# Mutational analysis of a nanobody designed against FK506-binding protein 1

The target is FK506-binding protein 1 from Aspergillus oryzae.

Target sequence: MGVERKIITRGSGPSPASGDKVSIHYTGWIYDPKKANKGFQGKQFDSSRSPGRGPLVVNIGQGKVIKGWDEGVMQMSLGEKSTLTITPDYGYGDKAAGKIPANSTLIFEVELLKIN

Starting nanobody, numbered sequentially along the chain: QVQLQESGGGLVQAGGSLRLSCTTSGFDLDDYAMSWFRQAPGEEREFVGAITWSDGSTYYADSVKGRFTISRDNAKNTFYLQMNSLKTEDTAVYYCAALPLLFVNRRSPENYQYWGQGTQVTVSS

A model of the two together, with the target as the first chain:
Amino acid sequence: MGVERKIITRGSGPSPASGDKVSIHYTGWIYDPKKANKGFQGKQFDSSRSPGRGPLVVNIGQGKVIKGWDEGVMQMSLGEKSTLTITPDYGYGDKAAGKIPANSTLIFEVELLKIN
Amino acid sequence: QVQLQESGGGLVQAGGSLRLSCTTSGFDLDDYAMSWFRQAPGEEREFVGAITWSDGSTYYADSVKGRFTISRDNAKNTFYLQMNSLKTEDTAVYYCAALPLLFVNRRSPENYQYWGQGTQVTVSS
């Protein structure tokens, strides 16, 4: 419960500590239990890889982003690409957010590009 | 490329009204909170208010609540700050900014990566 990490590509560097500035590419989907053959990836709601965008930059572990990211990204190593599956209580909870319905489980594919 | 551009600033008498516009390009706005900040000389940037683009919900700093209104025009990729009952302390450079909804704190200017260049609002007594 909370955030589950599944490594796609191993990193070879350190993991970020709370307060570190991280640069991340991500794509997010709504979890769809009917899409097991696609890693449960339902409707895509956001991607930093969209045209005109660049990596998201944030000081991690500081409550600036959803809890699943704060906890999940700090487990990753530099260069790692992983799936984070985030339950609603570690995501947006019982409130809708943009394209995301209330009480949604989220799937992010996350690549940790840079620490500081 | 992503862009934000403020317009509509100027000189207005206290008690008057002014509407600022922020035109955007290159964004999928449904993924963002869109915000107004202001900065008076010698001060830090101060949060004014925000709109979540997808559902139109808004909220405001206490200092402007009831006087300022944020709205959007989806067809033009533009959002507005309607400022009524202006006071001399509202004098500032006003900035629009965009924040991915992944961020939970919309009041902190250090979280924003996408900014306009600002438009001056001067309220005379």

All structures and binding effects described here are computed predictions that only experiments could confirm.

Round 1. Binder Tyr32, a CDR1 residue hydrogen-bonded to target Arg53, is mutated to Trp. The mutation is predicted to be beneficial, and the variant becomes the running best. Trp32 lies against Arg53 without the hydrogen bond, while binder Asp31 leaves target Asp46 and rests against target Lys99. The broader indole ring probably offers a better surface for the flat, positively charged end of the arginine.

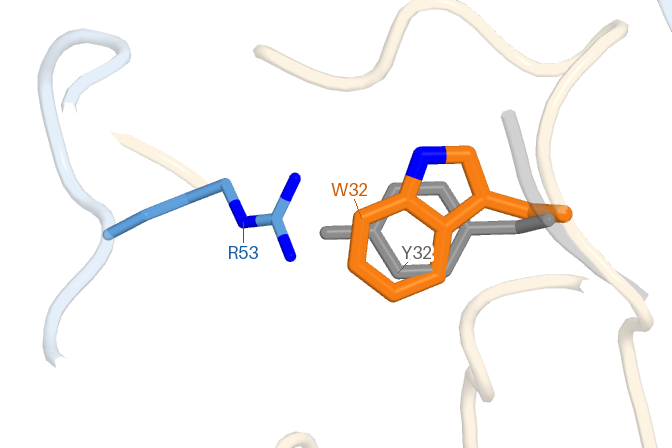
Binder Tyr32 to Trp beside target Arg53, with the old side chain in gray, the new one in orange and the target in blue. Throughout, dashed lines are the polar contacts of just the one model drawn; the text follows the consensus of the predictions, so the two can differ.

Round 2. The binder receives Trp32 to Tyr in CDR1, with Pro100 to Ser and Asn105 to Asp in CDR3. On the target, Trp32 contacts Arg53, Pro100 grazes Tyr26, Asp46 and Arg53, and Asn105 just reaches Lys64. The variant ranks far lower and is discarded. Tyr32 and Ser100 form hydrogen bonds to target Arg53 and Tyr26, respectively, but binder Leu102 loses its backbone hydrogen bond to target Tyr92. Removing the indole or the loop-stiffening proline may contribute, although the effects are not separated.

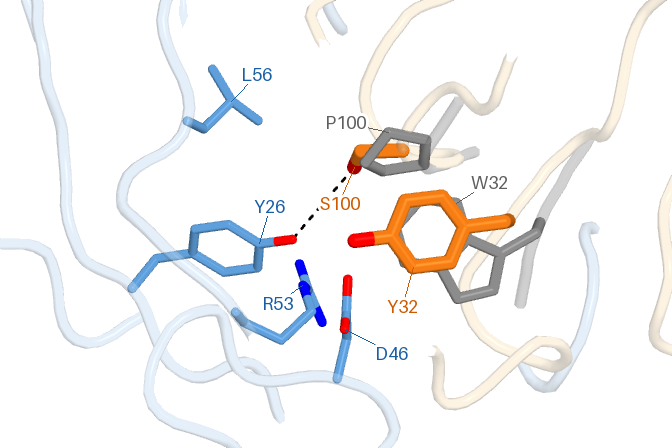
Binder Pro100 to Ser and Trp32 to Tyr, with target Tyr26, Asp46, Arg53 and Leu56.

Round 3. Ser54 to Thr in CDR2 is combined with Phe103 to Leu and Gln113 to Tyr in CDR3. Binder Ser54 touches target Gly98, Phe103 covers target Leu56, Val58 and Val65, and Gln113 hydrogen-bonds to the target backbone at Pro55 and Val57. Predicted affinity is far lower, so the running best stands. No reliable binding pose emerges, leaving the new contacts unknown. Reduced hydrophobic coverage and loss of the glutamine's hydrogen bonds are both possible causes.

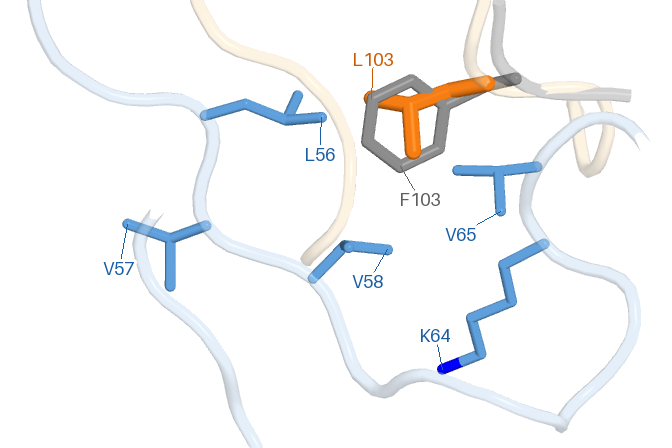
Binder Phe103 to Leu, with target Leu56, Val57, Val58, Lys64 and Val65.

Round 4. Binder Asn105, in marginal contact with target Lys64, is mutated to Asp on its own. This design ranks slightly higher and is carried forward. Asp105 settles against Lys64 with a hydrogen bond between their backbones, and binder Glu110 gains a salt bridge to the same lysine. Additional negative charge plausibly draws this part of CDR3 toward it.

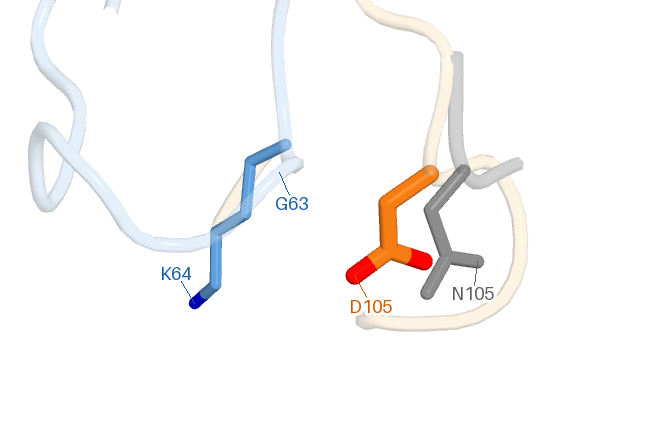
Binder Asn105 to Asp near target Gly63 and Lys64.

Round 5. The mutation is Val104 to Met in CDR3, where the valine contacts target Lys64, Val65 and Ile66 and shares a backbone hydrogen bond with Lys64. It is predicted to be slightly deleterious and is not kept. Methionine preserves the hydrogen bond and both hydrophobic neighbors but no longer fits closely against Lys64. A compact, branched side chain may suit this position better than a long, flexible one.

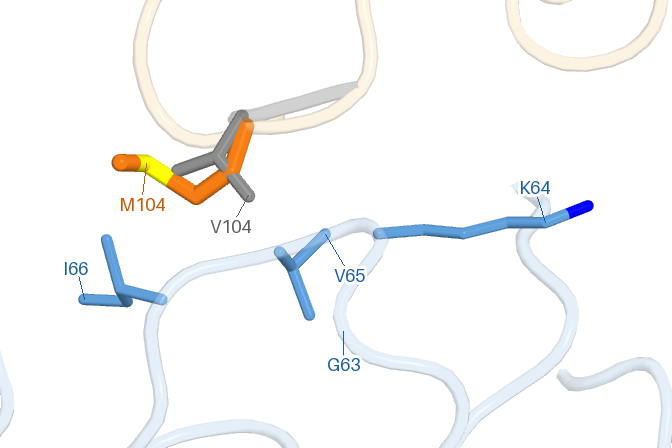
Binder Val104 to Met alongside target Gly63, Lys64, Val65 and Ile66.

Round 6. Binder Tyr114, a CDR3 residue that skims target Gly52, Arg53 and Gly54, is mutated to Glu. The variant ranks far below the running best, and tyrosine stays. Glu114 finds no stable partner despite the nearby arginine, and binder Gln113 loses its hydrogen bond to target Pro55. The aromatic ring may therefore help position this end of CDR3, a larger role than its light contacts suggest.

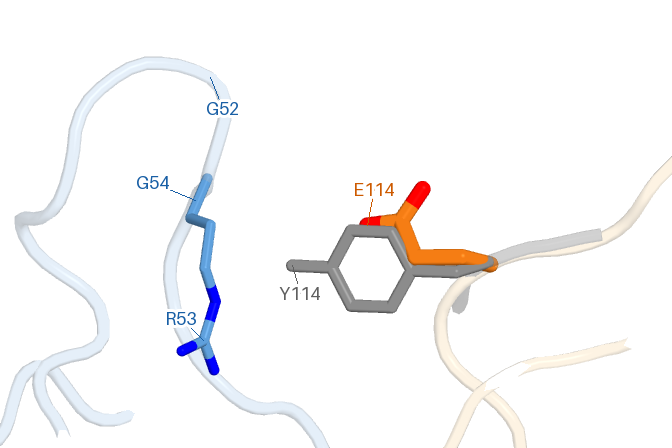
Binder Tyr114 to Glu near target Gly52, Arg53 and Gly54.

Round 7. Binder Ser54, now only brushing target Gly98, is mutated to Leu. Predicted affinity is lower, and the mutation is dropped. Leu54 reaches target Lys95, Ala96 and Ala97, and binder Trp53 gains a hydrogen bond to the Ala97 backbone, but binder Leu102 loses contact with target Tyr26. Added bulk at the periphery may disturb the seating of CDR3, outweighing the new contacts.

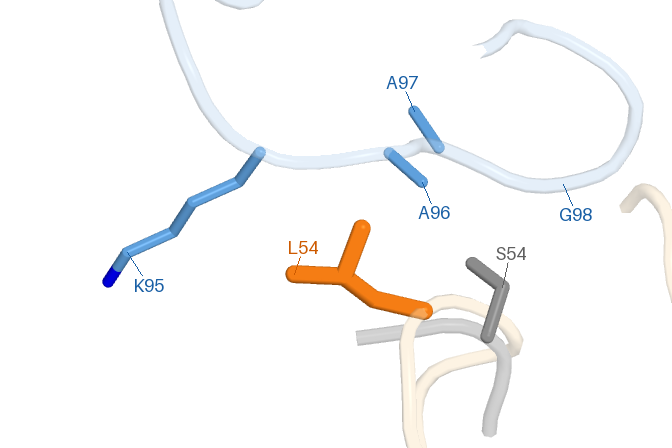
Binder Ser54 to Leu, with target Lys95, Ala96, Ala97 and Gly98.

Round 8. This round combines Trp32 to Tyr, Ser54 to Asp and Gln113 to Asn. The outgoing binder residues respectively lie against target Arg53, graze target Gly98 and hydrogen-bond to the backbone of target Pro55. Together the mutations are predicted to be strongly deleterious, and none is retained. Tyr32 hydrogen-bonds to Arg53, Asp54 contacts Gly98, and Asn113 touches target Val57 without the Pro55 bond. Binder Leu101 also loses its hold on target Tyr92 and Ala97. The smaller ring, added charge and shorter amide could each contribute.

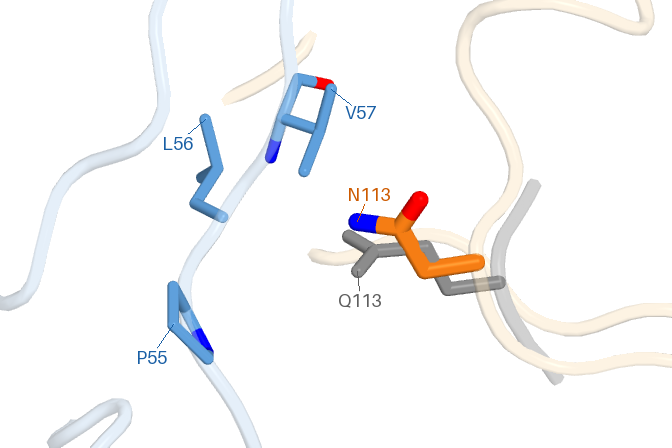
Binder Gln113 to Asn beside target Pro55, Leu56 and Val57.

Round 9. CDR3 receives Leu102 to Trp, Val104 to Tyr and Gln113 to Asn. Binder Leu102 occupies a pocket formed by target Tyr26, Val65, Ile66, Trp69 and Phe108, while Val104 runs along target Lys64 through Ile66 and Gln113 bonds to target Pro55. The design ranks far lower and is set aside. Its position on the target cannot be modelled with confidence. Crowding by the two enlarged side chains is plausible, but no single mutation can be blamed.

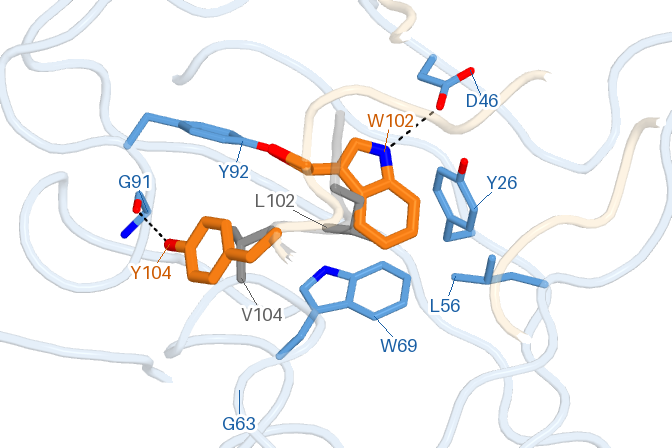
Binder Leu102 to Trp and Val104 to Tyr, with target residues including Tyr26, Leu56, Trp69 and Tyr92.

Round 10. Asp31 to Ile in CDR1 accompanies Asp105 to Asn and Asn111 to Asp in CDR3. Binder Asp31 makes a salt bridge and a hydrogen bond with target Lys99, while Asp105 engages target Lys64 and Asn111 scarcely reaches it. Predicted affinity is higher, and this variant becomes the running best, undoing the mutation of round 4. Ile31 contacts target Asp46 and Lys99, and Asp111 forms a salt bridge with Lys64 as Asn105 recedes. Some contacts of binder Leu101, Leu102 and Val104 are lost. The gain may reflect the new salt bridge, the removal of a negative charge near Asp46, or both.

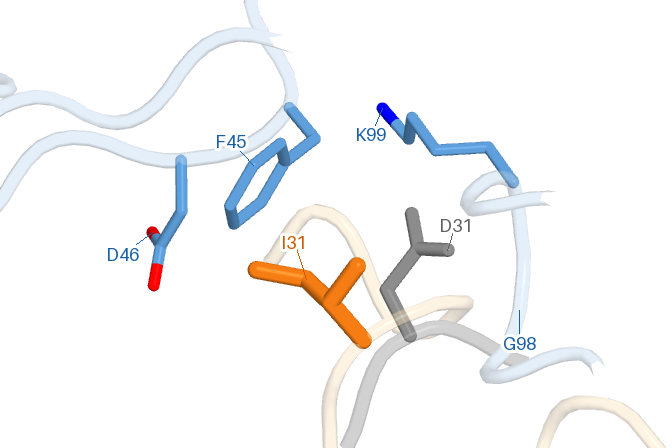
Binder Asp31 to Ile, with target Phe45, Asp46, Gly98 and Lys99.

Round 11. Binder Leu102 is mutated to Phe. The leucine sits among target Tyr26, Ile66, Trp69 and Phe108, its backbone hydrogen-bonded to target Ile66 and Tyr92. A large fall in predicted affinity leaves the running best unchanged. Phe102 keeps both hydrogen bonds and adds target Leu56 and Val65 but loses Phe108, and binder contacts with target Ala97, Gly98 and Lys99 are disturbed. The rigid ring probably fits the pocket less well and shifts the surrounding loops.

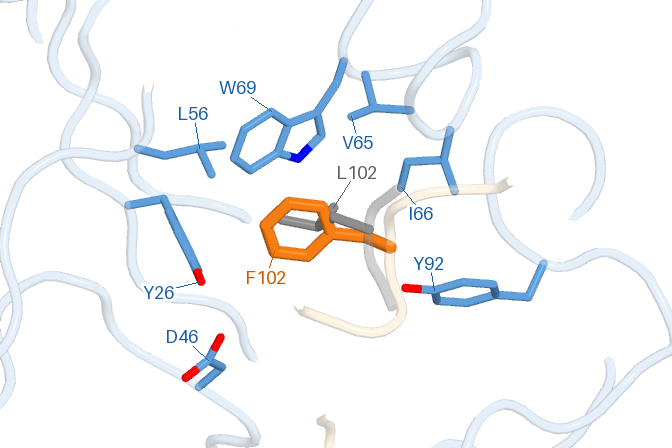
Binder Leu102 to Phe among target residues including Tyr26, Leu56, Val65, Ile66, Trp69 and Tyr92.

Round 12. In CDR1, Asp30 to Tyr replaces a residue in faint contact with target Gly98 and Lys99. The mutation is predicted to be neutral and is not adopted. Tyr30 rests against Lys99, while binder Leu102 and Tyr114 lose contact with target Tyr26 and Arg53, respectively. Gains and losses may roughly cancel.

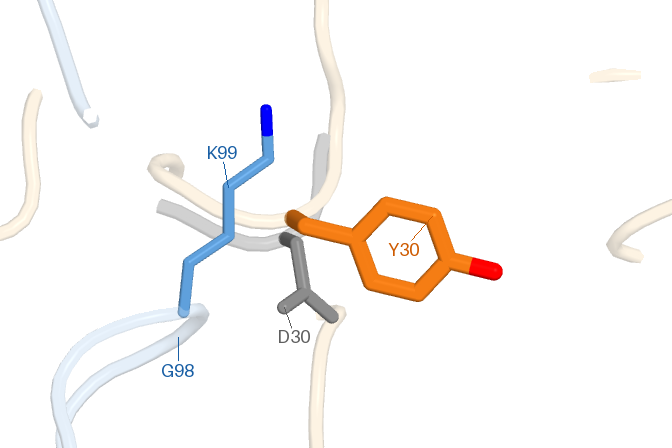
Binder Asp30 to Tyr near target Gly98 and Lys99.

Round 13. Binder Asp28, a CDR1 residue salt-bridged to target Lys99, is mutated to Thr. The variant ranks about level with the running best, which is retained. Thr28 has no persistent target contact, but binder Asp30 moves against Lys99. The salt bridge may contribute little, or the nearby aspartate may compensate.

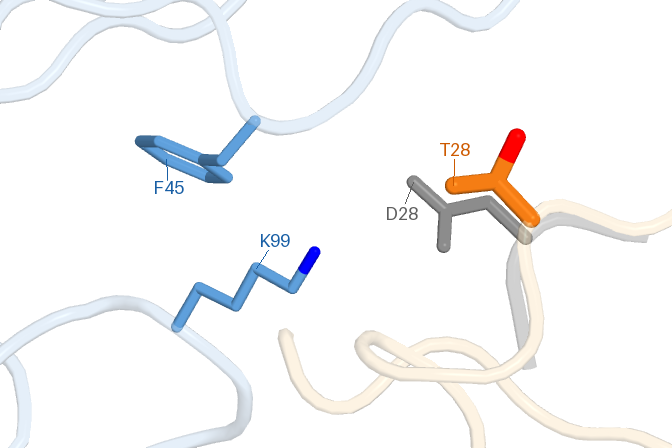
Binder Asp28 to Thr, with target Phe45 and Lys99.

Round 14. The binder receives Asp30 to Glu, Phe103 to Tyr and Asp111 to Trp. Asp30 borders target Gly98 and Lys99, Phe103 contacts target Leu56, Val58, Lys64 and Val65, and Asp111 pairs with the charge of Lys64. The combination is predicted to be strongly deleterious and is discarded. Glu30 touches Lys99, Tyr103 hydrogen-bonds to the backbone of target Val57, and Trp111 lies against target Gly63 and Lys64. Losing the Lys64 salt bridge or placing a hydroxyl at a hydrophobic patch could be responsible.

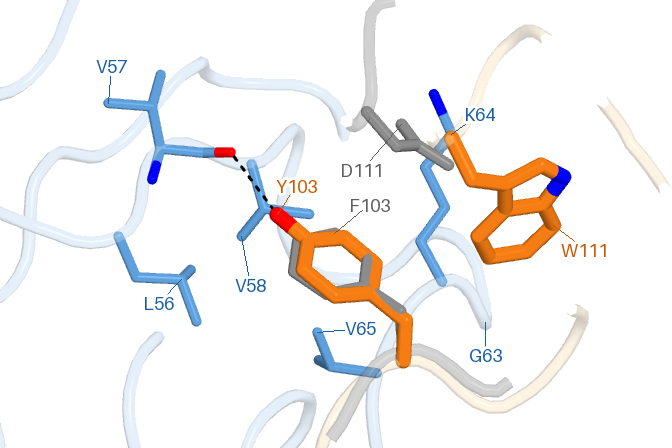
Binder Phe103 to Tyr and Asp111 to Trp, with target Leu56 through Val58 and Gly63 through Val65.

The overall best design comes from round 10 and differs from the start by Asp31 to Ile, Tyr32 to Trp and Asn111 to Asp. It ranks far higher than the starting nanobody, and its interface is predicted with confidence.

Final sequence: QVQLQESGGGLVQAGGSLRLSCTTSGFDLDIWAMSWFRQAPGEEREFVGAITWSDGSTYYADSVKGRFTISRDNAKNTFYLQMNSLKTEDTAVYYCAALPLLFVNRRSPEDYQYWGQGTQVTVSS

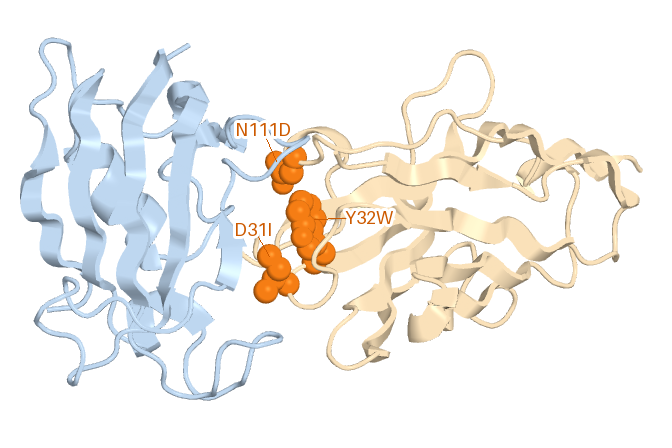
The final complex, with the target in pale blue, the binder in pale orange and side chains that differ from the start as orange spheres.

The predictions favor an interface built around CDR3. Binder Leu102 fills the pocket lined by target Tyr26, Ile66, Trp69 and Phe108, while Phe103 covers the hydrophobic patch at target Leu56, Val58 and Val65. A compact Val104 is slightly preferred to methionine, and aromatic Tyr114 is strongly preferred to glutamate. Binder Gln113 supplies an amide that reaches the target backbone, although it and Phe103 are only ever mutated alongside other residues.

Around this core, the predictions favor tryptophan at binder position 32 against target Arg53 and an acidic side chain near target Lys64. The best design places that acid at position 111 and a nonpolar residue at position 31, choices supported only in combination. Binder positions 28 and 30 tolerate the single mutations tried. The changes to avoid are an aromatic ring at binder position 102, an acid at 114 and a bulky leucine at 54, all of which lower predicted affinity even where they create new contacts.